User: The target is a GatB/YqeY domain-containing protein from Tissierellia.
Target sequence: MSLKERLMDDLKTSMKEKQTLRKNTITMLRSRIKQYEVDNRLTADDDLIMQMIQKEIKERNDTLDSLKGTDRAELIKDTEEEISYLSEYLPKQMDDDELNELVSAVVAEVGATSMKDMGAVMKLAKERSESRVDAKRLSEAVKAKLGSLK
Starting minibinder: MKEEERKKRREKREDMIIEAYFELYEKFYIMFKRLLAKTRGNSGPNEKVLRKFLRFFNEFDEEFRELLKQLQ

Co-folded model of the target and the binder:
Amino acid sequence: MSLKERLMDDLKTSMKEKQTLRKNTITMLRSRIKQYEVDNRLTADDDLIMQMIQKEIKERNDTLDSLKGTDRAELIKDTEEEISYLSEYLPKQMDDDELNELVSAVVAEVGATSMKDMGAVMKLAKERSESRVDAKRLSEAVKAKLGSLK
Amino acid sequence: MKEEERKKRREKREDMIIEAYFELYEKFYIMFKRLLAKTRGNSGPNEKVLRKFLRFFNEFDEEFRELLKQLQ
Repeated sequence: MSLKERLMDDLKTSMKEKQTLRKNTITMLRSRIKQYEVDNRLTADDDLIMQMIQKEIKERNDTLDSLKGTDRAELIKDTEEEISYLSEYLPKQMDDDELNELVSAVVAEVGATSMKDMGAVMKLAKERSESRVDAKRLSEAVKAKLGSLK
Repeated sequence: MKEEERKKRREKREDMIIEAYFELYEKFYIMFKRLLAKTRGNSGPNEKVLRKFLRFFNEFDEEFRELLKQLQ
């Protein structure tokens, strides 16, 4: 079952079960996919849709950062909930152990010795991650690993 | 015709109606996004306005659910 089919199935379910925030989250995502397809004259496959979901999650994390220290508790809760719904369509995310193993393996393969190698490490690590870690979390793990090298 | 076959046909029809509702809803949402972009020139922070638009249509969802019940 494609991600497009799954999104429509989940949209129908969310409508029937009165899951309003889930319904609106899926509507916003589907609309962005449709607009991207029209603007670029293509049909989005699952890999592209997963990339778009990661962008949607990033935007919502940026929103949470901007709301930090405010009294907008309901908006914060809704935004966190939307991230949870969007995350359901991504492959199972790496835990810290798996991420650290990936980063260590890539650093060794590149022969990285310092932060000057950050670009090369990030490029290979992103390819090997297969969409199982967001870019911010990956970059922080790479920085920590490279920073620990003498 | 078995009662289970009749139930499956009703559920399939209901699903088709729900899909049509969202196809129409999403076209309207996309058209509204494009209108906002045209009236504001450059792309601005339209997210707040678009979220208000979706809240406006939450009341339509409820009326639509009541309509689906009447079709059964």
All structures and binding changes here are computed predictions, not measurements.

Is the D15V/R51L/D61E mutant predicted to lose affinity for the target?

Model: Yes, predicted affinity falls sharply. Binder D15, R51 and D61 form salt bridges with target K16, E82 and K23, respectively. The mutations remove two of those charges and lengthen the third side chain, but the mutant has no reliable pose to show which matters.

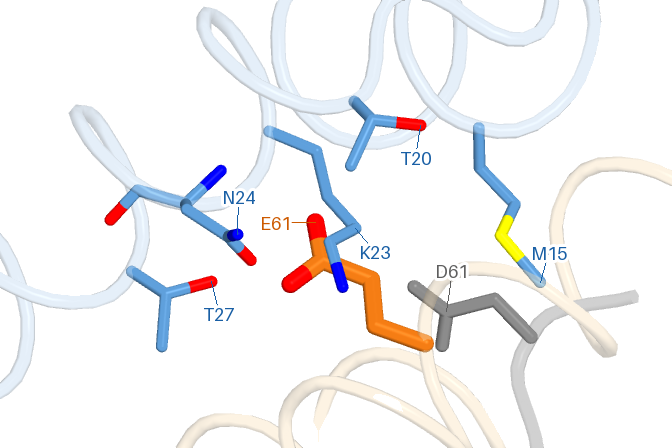
D61E overlaid on the parent pose near target M15 and K23, with the old side chain gray, the new one orange and target residues blue. Throughout, dashed lines are the polar contacts of just the one model drawn; the text counts only contacts that most of the models share.

User: Does I30Q/L54Q/R65E improve predicted binding, or is it a liability?

Model: It's a serious liability in the model, which cannot place this mutant with confidence. Binder I30 rests against target S31, L54 against target N24 and M28, and R65 hydrogen-bonds to the target's M15 backbone. Polar replacements and a charge reversal may disrupt these contacts.

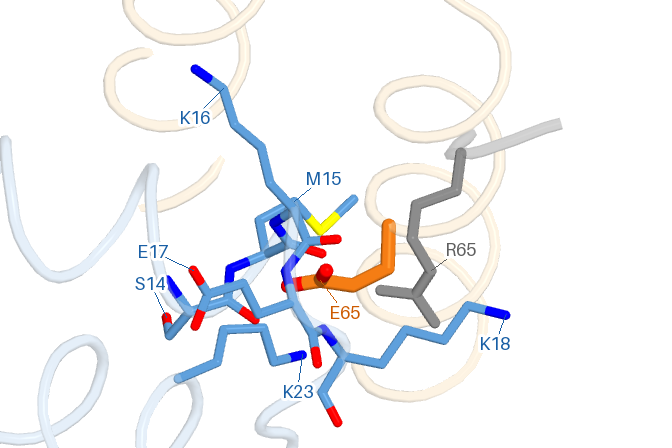
R65E overlaid on the parent pose near target M15 and K18.

User: Is Y25Q/K33L predicted to bind better, worse or the same?

Model: Better, so it becomes the parent sequence. Binder Q25 keeps the tyrosine's hydrogen bond to target K23. L33 gives up a hydrogen bond to target Q35 but removes a positive charge beside target R32. Relieving that repulsion may help, though neither mutation is tested alone.

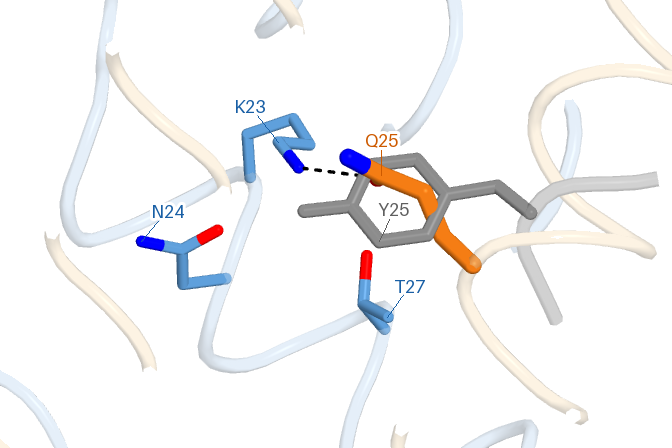
Y25Q beside target K23, N24 and T27.

User: Does L54F/N58Y lose affinity in the model?

Model: Yes, the predicted loss is large. Binder F54 keeps the leucine's contact with target M28 and also reaches N24. Y58 still lies against target T20 but loses the asparagine's hydrogen bond to target N24. That loss, or crowding by two rings, could be responsible.

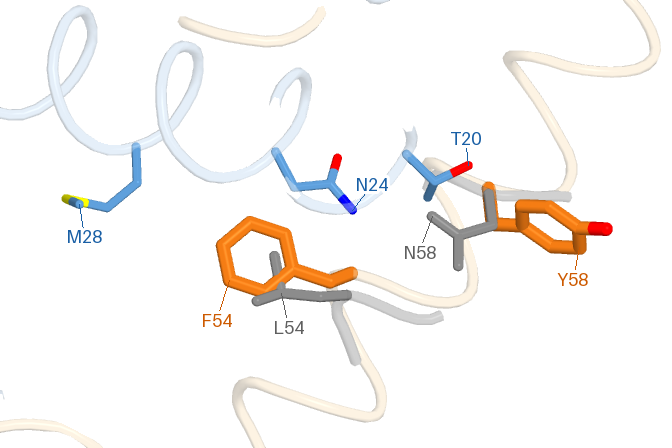
L54F/N58Y with target T20, N24 and M28.

User: Should Y29A/E47L help binding or hurt it?

Model: It's predicted to hurt. The binder's Y29 ring covers target M28 and S31, whereas alanine only grazes S31. L47 finds target R60, where the glutamate had little contact, but that apparently doesn't make up for the missing ring.

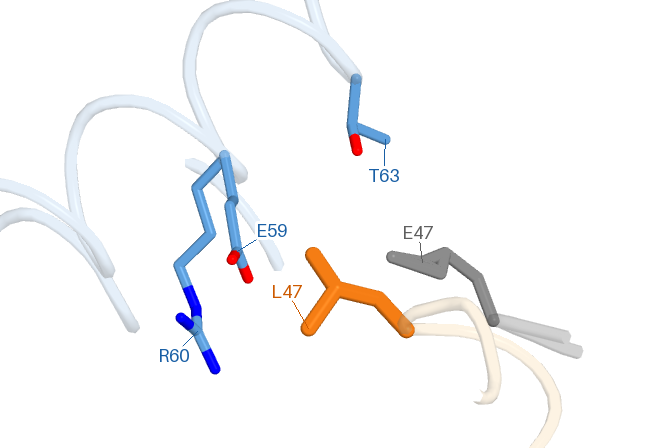
E47L near target E59, R60 and T63, with the parent overlaid on the mutant's pose.

User: How does D15N/R51K/R65L compare with the parent sequence?

Model: Predicted binding is about the same, so the parent stays. The pose shifts, and binder N15 trades a salt bridge with target K12 for a hydrogen bond to K16. K51 loses the arginine's contacts with target L75, T79 and E82. L65 leans on target M15 and removes a positive charge near K18, so gains and losses may cancel.

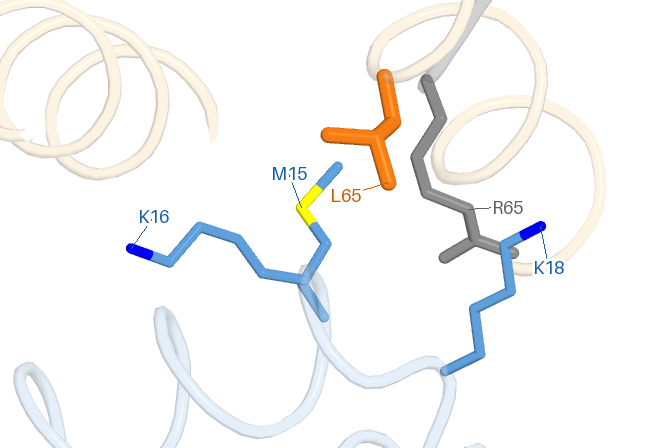
R65L beside target M15, K16 and K18.

User: Is R40K expected to lose affinity?

Model: No, predicted affinity is essentially preserved, and the parent sequence stays. Neither side chain at binder position 40 makes lasting contact with the target, and the charge is unchanged.

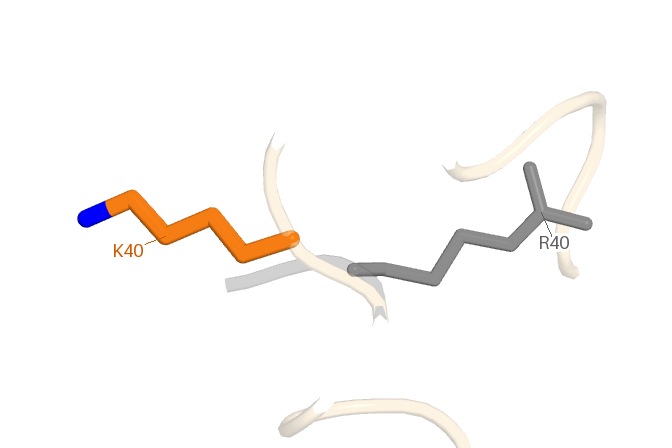
R40K, with no target residue close enough to draw.

User: Is L33I/D61S a predicted improvement or a liability?

Model: A major predicted liability. Binder I33 settles against target Q35, where leucine only brushed R32. S61 loses the aspartate's salt bridge to target K23 and most of its contact with M15. The pose shifts, and binder Q25 lets go of target K23 too. Losing hold of that lysine is a plausible cause.

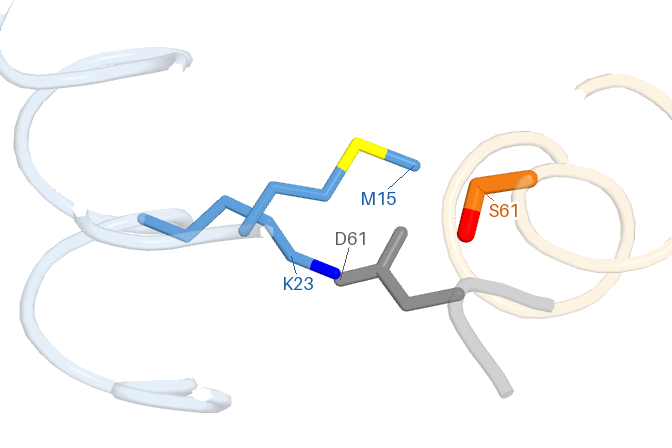
D61S beside target M15 and K23.

User: Does Y21L/K48R/F57L come out better, worse or the same?

Model: Much worse in predicted binding, with no dependable pose. Binder Y21 lies against target M15, while K48 only skims target R72, and F57 skims target K23, N24 and T27. Losing two aromatic rings might weaken the interface or the binder's own packing.

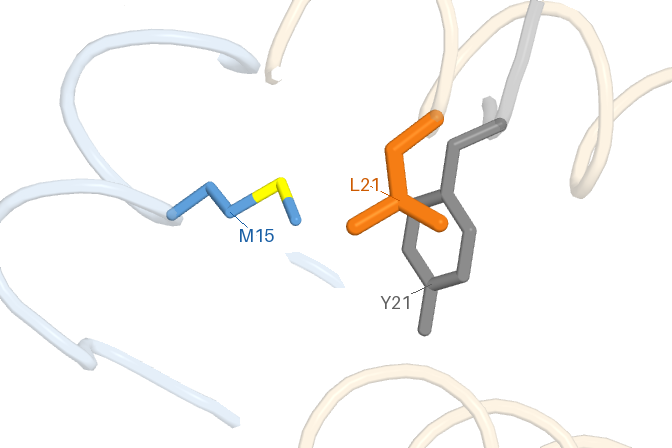
Y21L beside target M15.

User: Does D15N/E66K/L71V cost any predicted affinity?

Model: No, it's roughly preserved in the model, and the parent sequence is kept. Binder N15 loses the salt bridge to target K12, which suggests that bridge is dispensable. Binder positions 66 and 71 have no steady target contact before or after.

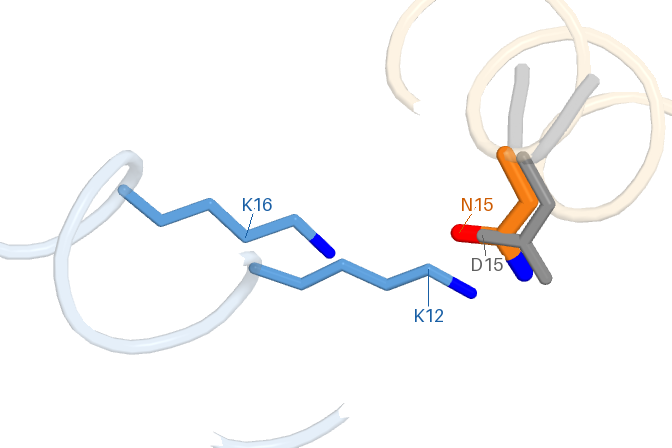
D15N near target K12 and K16.

User: Would Y21N/Q25M/E26D help or hinder binding?

Model: It's predicted to hinder it badly, and no convincing pose emerges. Asparagine removes the binder's ring from target M15, and methionine cannot replace Q25's hydrogen bond to target K23. Binder E26 pairs with target R30 and K34, which the shorter aspartate may struggle to reach. Any of these could contribute.

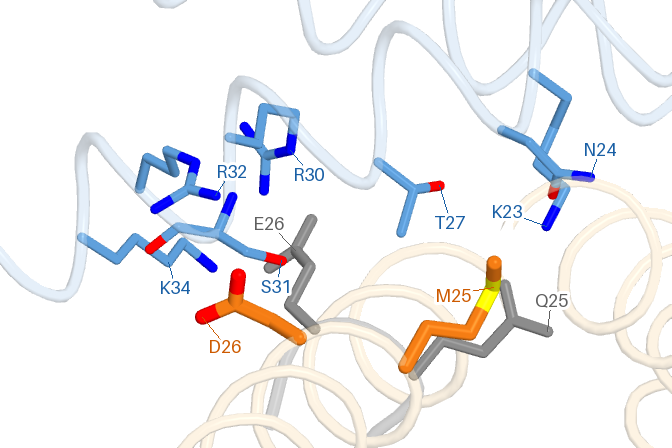
Q25M/E26D overlaid on the parent pose near target K23, R30 and K34.

User: Is E23Q/E26N predicted to be better, worse or the same as the parent sequence?

Model: Worse. Binder N26 hydrogen-bonds to target S31 but loses the salt bridges to R30 and K34. Binder position 23 makes only glancing contact either way, so the lost bridges are the likelier cause, though both mutations remove negative charge near a basic patch.

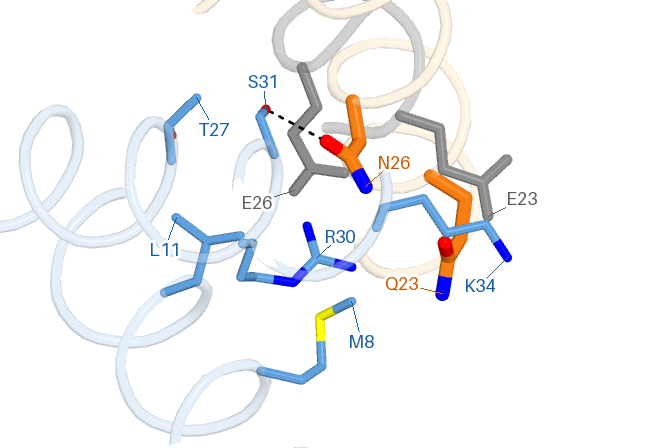
E23Q/E26N with target R30, S31 and K34.

User: Does F22Y/E23S lose predicted affinity?

Model: Yes, predicted affinity drops. Binder F22 nestles among target M8, L11, K12 and M15, while tyrosine keeps only L11 and M15 as the pose shifts. Its hydroxyl may suit this greasy patch poorly. Binder S23 also loses the glutamate's faint contact with target K34.

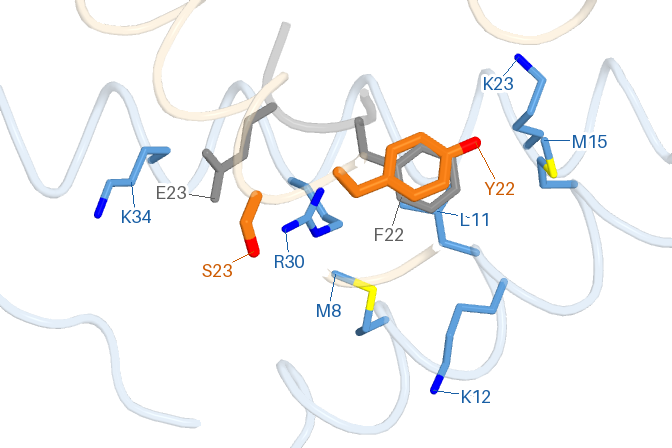
F22Y/E23S near target M8, L11, M15 and K34.

User: Is I18M a gain for binding or a liability?

Model: It's a predicted gain, and it joins the parent sequence. Binder I18 hardly reaches target K12 and K16, whereas methionine packs against both. Its longer, flexible side chain probably fits better along the lysines' nonpolar stems.

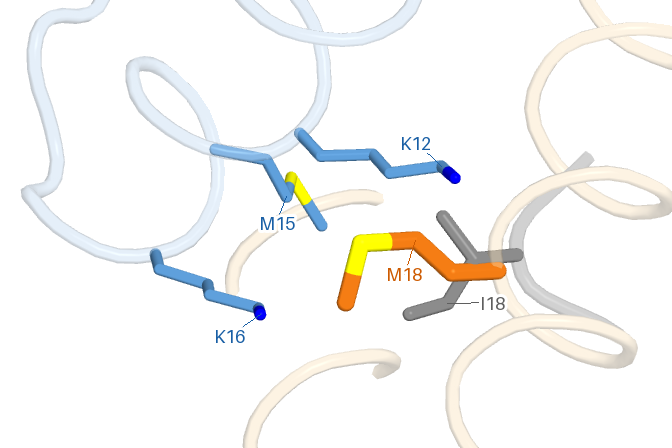
I18M beside target K12, M15 and K16.

User: Does D15N/I17L/F56T rate better, worse or the same?

Model: Predicted binding is better, and all three mutations carry forward. Binder N15 loses the salt bridge to target K12, and positions 17 and 56 stay out of steady contact. Elsewhere, binder R55 gains a salt bridge with target D78, and R65 packs against target M15. The mutated residues' own contacts don't explain the gain, and both earlier mutants containing D15N are neutral.

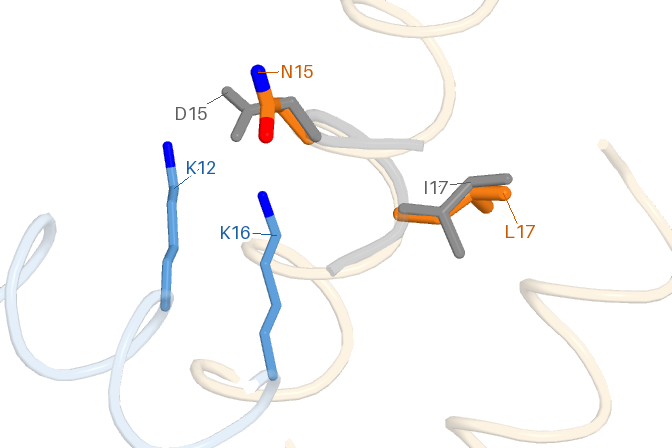
D15N/I17L near target K12 and K16.

User: Is F57W/F64L expected to give up affinity?

Model: Yes, predicted affinity falls steeply. Binder F57 now rests on target T27, but tryptophan leaves it and only brushes K23. L64 still contacts target M15 as the phenylalanine does, though with a smaller side chain.

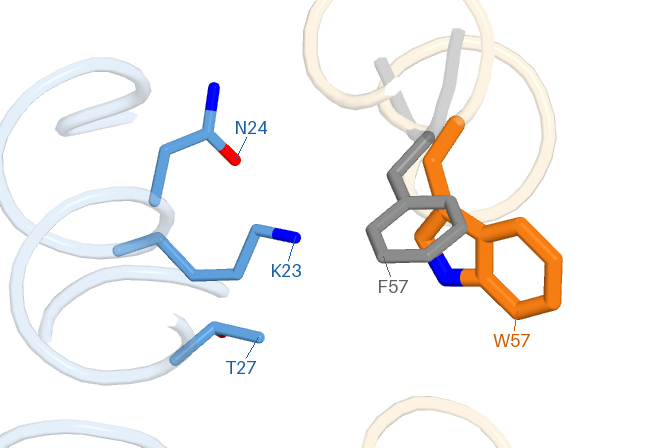
F57W beside target K23, N24 and T27.

User: Does F57W alone improve binding, or is it a liability?

Model: It's a predicted liability, though milder than the pair. Binder W57 has no steady target contact, and the bridge from binder R55 to target D78 disappears. The larger ring probably fits poorly here, and the comparison suggests that F64L adds a cost of its own.

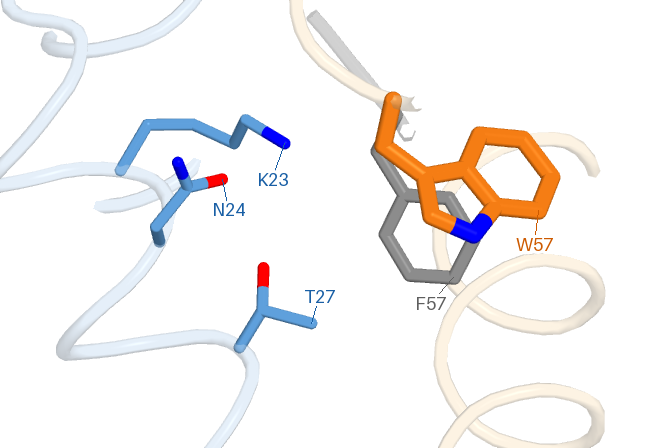
F57W as a single mutation near target K23, N24 and T27.

User: Which design is best overall, and what does this target want?

Model: The best is the start plus D15N/I17L/M18 from I18M, together with Y25Q/K33L/F56T. It has a confidently modelled interface and far better predicted binding than the start.

Final sequence: MKEEERKKRREKRENMLMEAYFELQEKFYIMFLRLLAKTRGNSGPNEKVLRKFLRTFNEFDEEFRELLKQLQ

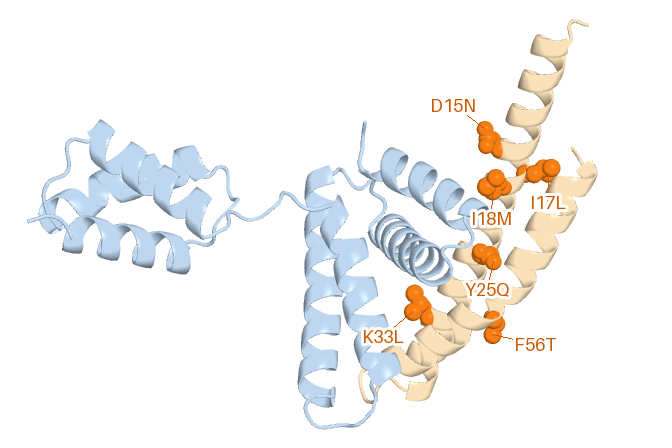
The final complex, with the target pale blue, the binder pale orange and side chains that differ from the start as orange spheres.

The predictions favor nonpolar cover around target M15, supplied by binder Y21, F22 and F64, with a flexible M18 along target K12 and K16. Binder Y29 covers target M28, and F57 rests on target T27. They also favor acids facing the target's basic residues: binder E26 for R30 and K34, and D61 for K23. Binder Q25 and N58 provide hydrogen bonds to target K23 and N24, while an uncharged L33 sits beside target R32. Binder R51 and R55 pair with target E82 and D78, although a mutant lacking the R51 bridge holds up.

The predictions argue against tryptophan at binder position 57. They also disfavor bulky rings at 54 and 58, a hydroxyl on the ring at 22, smaller side chains at 21, 29 or 64, and changes to the acids at 26 and 61, though these lessons come from combined mutations. Binder positions 15, 40, 66 and 71 appear tolerant of the modest or noncontacting substitutions in the neutral mutants.